Student: How does a nanobody grip a surface that mixes greasy side chains, exposed backbone and positive charges? That is the problem at this site on an mRNA interferase from the Terrabacteria group.

The target sequence is: MMRRGEVRLTDLEPVRGSEASKRRPAIVVSNDRANVVAARLGRGVVTVVPITSNVARVFPFQVLLPGQEAGLRVQSKAQAEQVRSVSVERLGPVLGQLTTSTLAAVDDALRLHLDL

The starting nanobody is: EVQLVESGGGVVQPGRSLRLSCAASGFTFSSYWMHWVRQAPGKGLEWIGWINVQGYTSYNPSLKSLVTISRDDSTNTLYLQMNSLRAEDTAIYYCARDGYKGDDVHLDYWGKGTLVTVSS

Tutor: It has to cover the nonpolar parts while finding partners for the polar groups it buries. The structures and binding effects we discuss are model predictions, so experiments might show something different. Numbering runs sequentially along each chain, without an antibody scheme. Each candidate is compared with the working design, the best so far, and its substitutions carry forward only if it ranks higher.

Student: In the binder's CDR2, W50 rests on target P93 and L95, and N52 hydrogen-bonds to the backbone of L95. Is W50I with N52D expected to increase affinity for the target?

Tutor: No; a decrease is expected. No reliable complex emerges. Isoleucine probably covers less of the nonpolar patch, and aspartate may suit the backbone poorly, but their effects can't be separated.

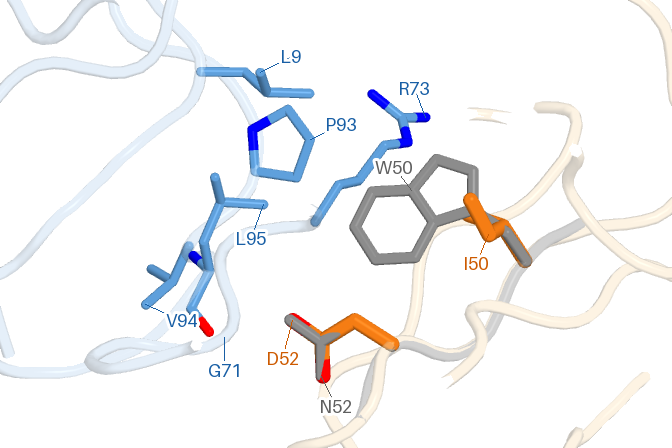
W50I and N52D are overlaid on the working design's pose near target P93 and L95, with old side chains gray, new ones orange and target residues blue. In every panel, a dashed line is a polar contact in that particular model; only those that persist from model to model count as bonds in the text.

Student: Binder S58 touches target P93, while D103 in CDR3 hydrogen-bonds to target S53 and, through its own backbone, to R73. Can a candidate with S58I and D103E out-bind the working design?

Tutor: No, it is predicted to fall short, and its placement is uncertain. Glutamate keeps the charge but may reach too far, or the branched isoleucine may fit badly.

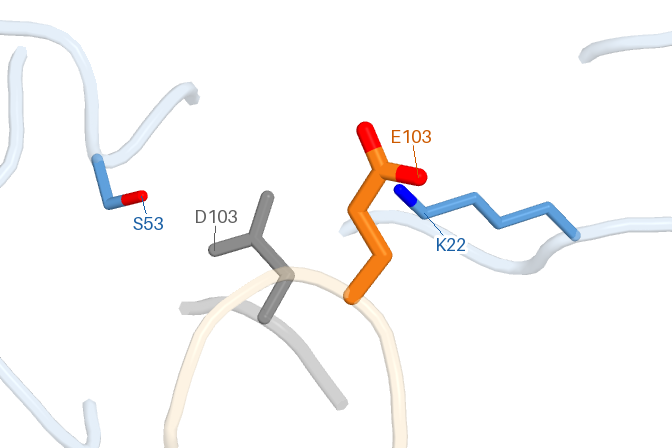
D103E is overlaid on the working design's pose near target K22 and S53.

Student: How's binding affected by S58R alone, at that contact with target P93?

Tutor: Negatively, in the prediction, with no dependable new contacts to inspect. Target R23 lies nearby, so repulsion between the arginines is plausible.

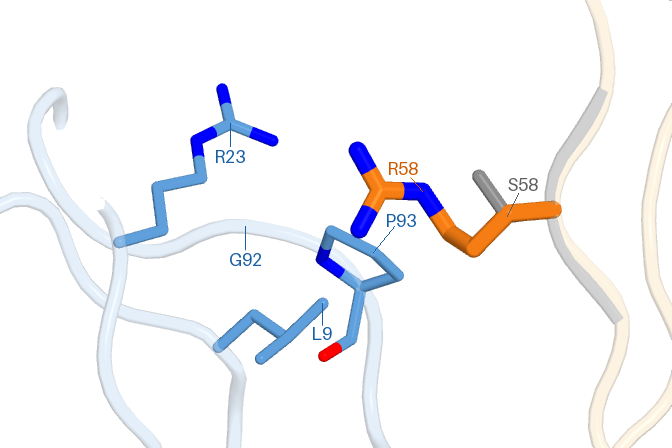
S58R is overlaid on the working design's pose near target R23 and P93.

Student: Is N52L, replacing the amide that bonds to the backbone of target L95, expected to raise affinity?

Tutor: No; it is expected to lower it. The binding geometry is unresolved, but a leucine side chain cannot hydrogen-bond. A need for asparagine's donor group would fit both this result and the candidate containing N52D.

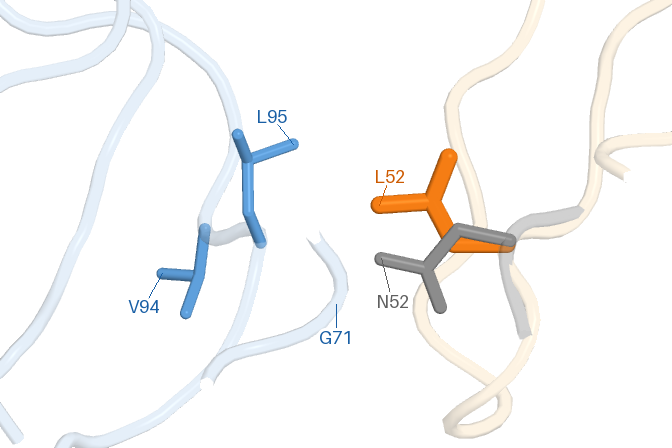
N52L is superimposed on the earlier pose beside target G71, V94 and L95.

Student: W33 in CDR1 bonds to the backbone of target G71 and lies against R73 and L95. Binder Q54 touches target A70 and G71. Can W33L with Q54L out-bind the working design?

Tutor: No, the modelled pair falls short and has no clear docking position. Losing tryptophan's broad ring and hydrogen bond could be costly, though Q54L may contribute.

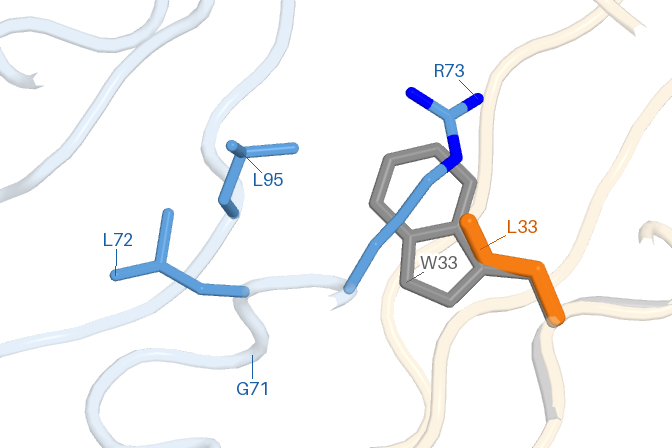
W33L is superimposed on the earlier pose beside target G71, R73 and L95.

Student: V105 in CDR3 only grazes target R73. How's binding affected by V105F?

Tutor: It is predicted to suffer. No trustworthy structure shows why, though there may be too little room for a phenyl ring.

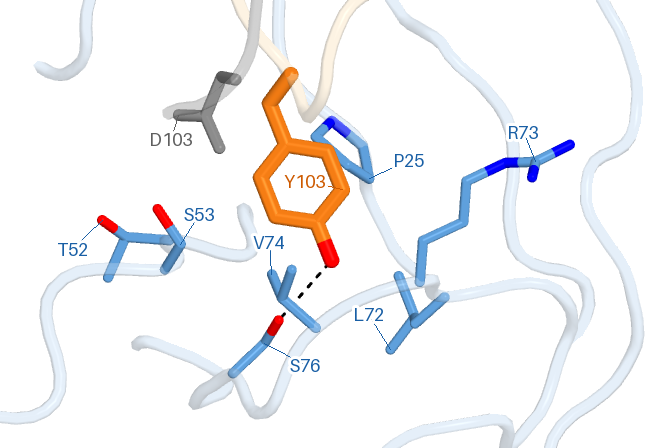
D103Y, a separate substitution, is shown among target S53, R73 and V74.

Student: Binder Y56 lies along target V94, L95 and G96, and binder D103 bonds to target S53 and R73. Is Y56L with D103Y expected to increase affinity?

Tutor: No; a decrease is expected, and the arrangement is uncertain. One substitution removes an aromatic surface and the other puts a bulky ring in place of a small acid. Either could hurt.

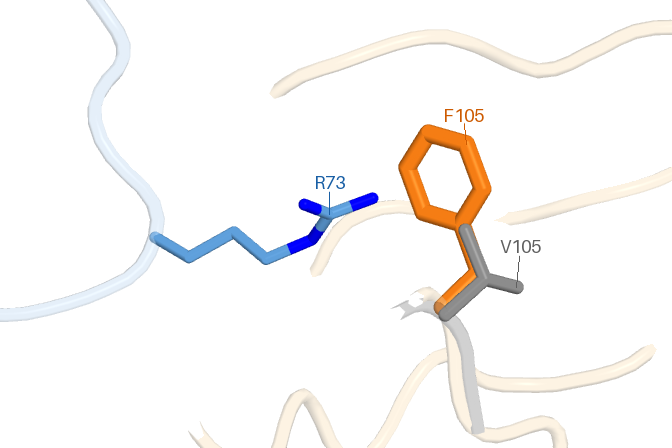
V105F, from the preceding candidate, is overlaid on the earlier pose beside target R73.

Student: Binder Q54 sits against target A70 and G71, and binder D104 just brushes target K22. Can Q54D with D104E out-bind the working design?

Tutor: No, it falls short in the prediction, without a settled pose. A shorter, charged residue at 54 may cover the target loop poorly, but the longer acid at 104 could also matter.

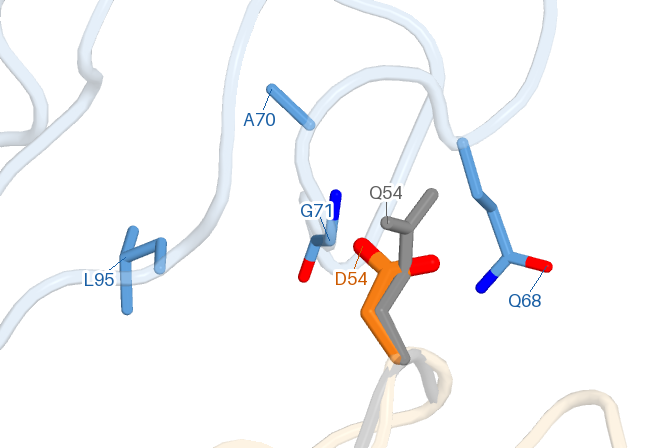
Q54D is overlaid on the earlier pose near target A70 and G71.

Student: How's binding affected by Y56W with S58Y, enlarging the residues that meet target V94 through G96 and P93, respectively?

Tutor: Negatively, as computed. No convincing complex forms, so crowding between two larger rings is only a guess.

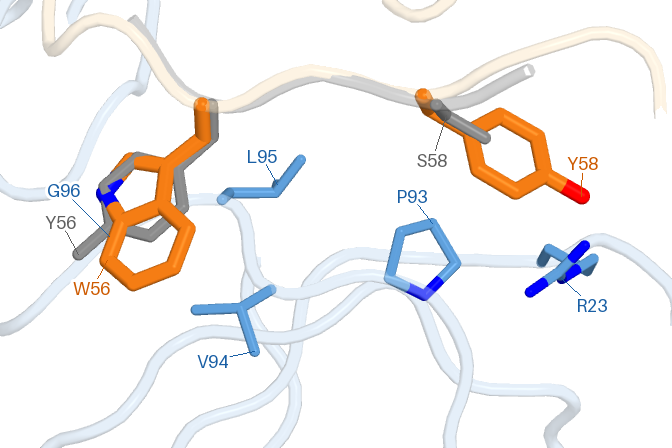
Y56W and S58Y are shown with target R23, P93, V94, L95 and G96.

Student: Is S58D, putting an acid where serine touches target P93, expected to increase affinity?

Tutor: Yes, an increase is expected, and S58D joins the working design. Aspartate still just rests on P93, so the contacts don't explain the gain. Attraction to nearby target R23 is plausible, and would fit the poorer candidates carrying arginine, isoleucine or tyrosine here.

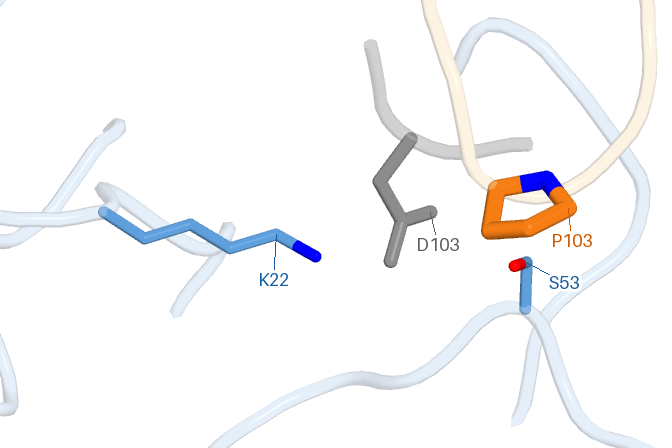
D103P, a separate substitution, is overlaid on the starting pose near target K22 and S53.

Student: And against the starting design, before S58D enters, can D103P bind better? It replaces the residue bonded to target S53 and R73.

Tutor: No, it is predicted to fall short, with no reliable placement. Proline removes the carboxylate and backbone NH and restricts the loop's shape, any of which might disturb those bonds.

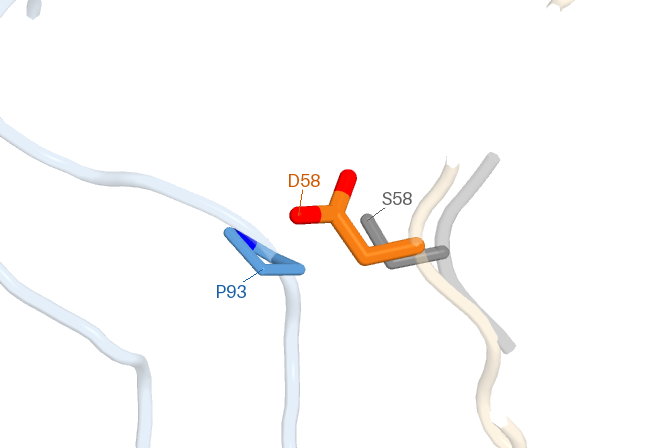
S58D, from the preceding candidate, is shown beside target P93.

Student: With D58 in place, how's binding affected by Q54Y and G102N? Binder Q54 meets target A70 and G71, while G102 hardly reaches target S53.

Tutor: Very negatively, according to the prediction, and the pose is unresolved. Tyrosine may crowd the target loop, or CDR3 may need glycine's flexibility.

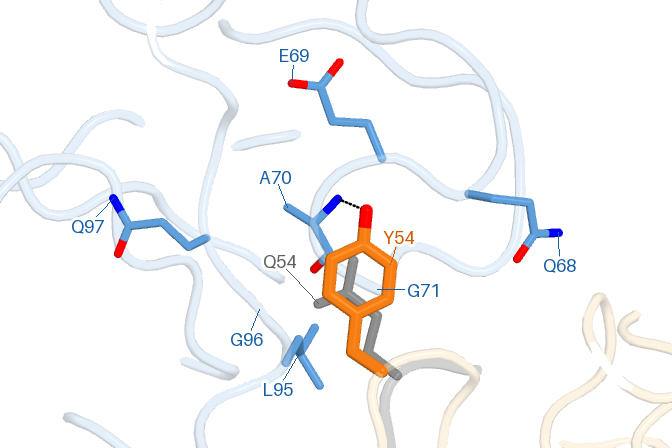
Q54Y is shown with target Q68, A70, G71 and L95.

Student: Binder D98 forms a salt bridge with target R73. Binder Y100 now bonds to target Q68 and leans on R73 and V74. Is D98N with Y100R expected to increase affinity?

Tutor: Yes, an increase is expected, and both carry forward. N98 only skims R73, but R100 touches V74 and makes two hydrogen bonds with R73, one using its own backbone and one reaching the target's backbone. The backbones of binder G99 and G102 also bond to R73, and binder N52 gains contact with target G71. This network may outweigh the lost salt bridge.

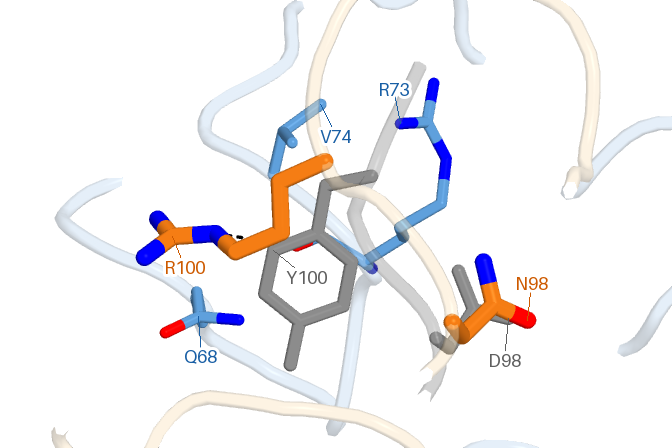
Y100R and D98N are shown with target Q68, R73 and V74.

Student: Binder W33 now covers target L72, R73 and L95 while bonding to the backbone of G71. Can W33D out-bind the working design?

Tutor: No, it is predicted to fall far short, with no credible pose. Like leucine earlier, aspartate lacks both the large ring and its NH donor, which suggests that this spot wants tryptophan's combination.

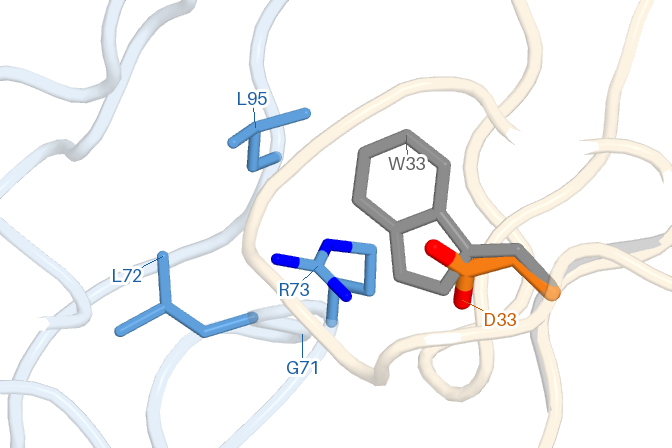
W33D is overlaid on the earlier pose among target G71, L72, R73 and L95.

Student: How's binding affected by Y56L alone, where tyrosine lies along target V94, L95 and G96?

Tutor: Predicted binding drops sharply, and the placement becomes uncertain. Since the candidate containing tryptophan here also loses, tyrosine's particular size and shape may matter more than greasiness.

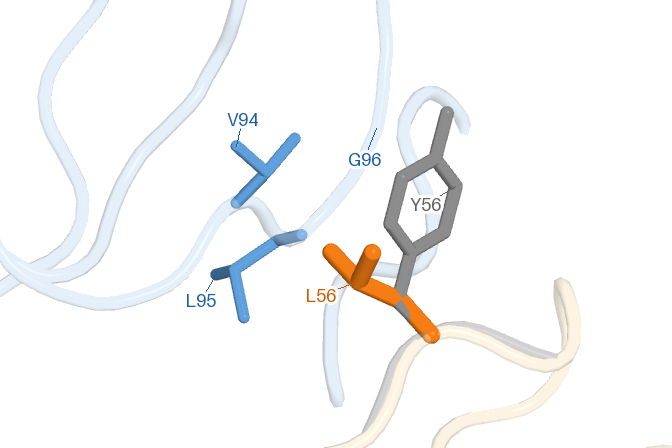
Y56L is overlaid on the earlier pose beside target V94, L95 and G96.

Student: Binder N98 makes only glancing contact with target R73. Is reverting it with N98D expected to increase affinity?

Tutor: Yes, a gain is expected, so D98 returns to the working design. Its packing and salt bridge with R73 come back, although the bonds from the backbones of binder G99, R100 and G102 disappear. The charge pair seems worth more than those bonds. This candidate differs from the S58D design only by Y100R, so that substitution is favorable by itself.

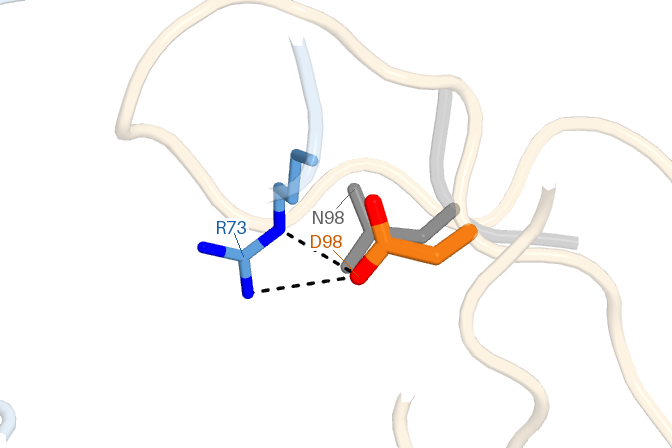
N98D is shown beside target R73.

Student: Binder S31 currently has no stable target contact, and V105 grazes target R73. Can S31N with V105T out-bind the working design?

Tutor: Yes, it is predicted to, and both are kept. The backbone of N31 bonds to target Q68, and T105 bonds to R73. Threonine adds a hydroxyl at roughly valine's size, which may suit this spot better than phenylalanine's bulk, but neither substitution can take sole credit.

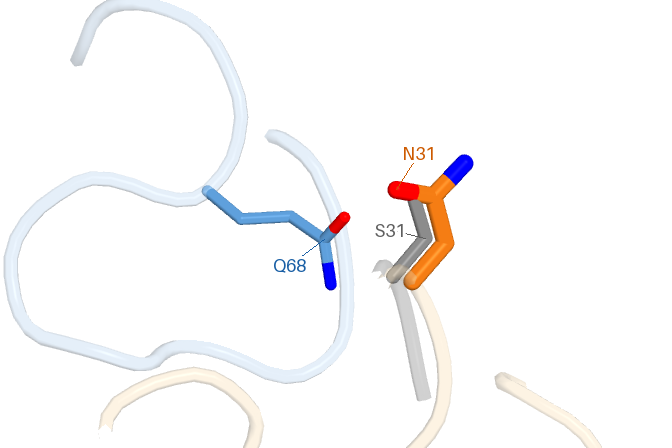
S31N is shown beside target Q68.

Student: Binder D103 now bonds to target R73 only through its own backbone. How's binding affected by D103Q?

Tutor: Very negatively, as modelled, leaving no dependable pose. A backbone contact alone doesn't explain that. Candidates with glutamate, tyrosine or proline here also lose, so the short acid may help shape the loop.

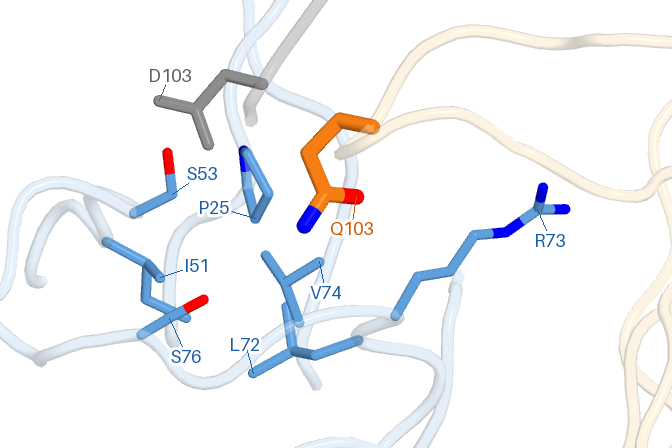
D103Q is shown among target S53, L72, R73 and V74.

Student: Which design ranks highest overall?

Tutor: The one carrying S31N, S58D, Y100R and V105T, whose predicted binding is far better than the start's. Its confidently modelled interface also has salt bridges from binder D58 to target R23 and from binder D104 to target K22.

Its sequence is: EVQLVESGGGVVQPGRSLRLSCAASGFTFSNYWMHWVRQAPGKGLEWIGWINVQGYTDYNPSLKSLVTISRDDSTNTLYLQMNSLRAEDTAIYYCARDGRKGDDTHLDYWGKGTLVTVSS

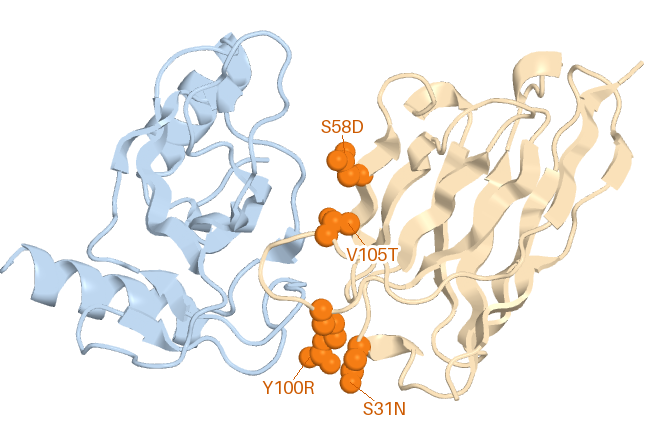
The final complex shows the target in pale blue and the binder in pale orange, with side chains that differ from the start as orange spheres.

Student: So what does this target want from a binder?

Tutor: The predictions favor aromatic cover around target L95 from binder W33, W50 and Y56, with W33 and the amide of N52 bonding to exposed target backbone. Binder V53 and Q54 lie against the loop around target G71. Acids at binder 58, 98 and 104 meet target R23, R73 and K22. Target R73 also anchors CDR3, pairing with arginine at 100, the backbone of aspartate at 103 and a small hydroxyl side chain at 105, although T105 is supported only together with N31.

They disfavor shrinking the aromatics at binder 33 and 56, putting leucine at 52, adding positive charge at 58 or bulk at 105, and replacing D103.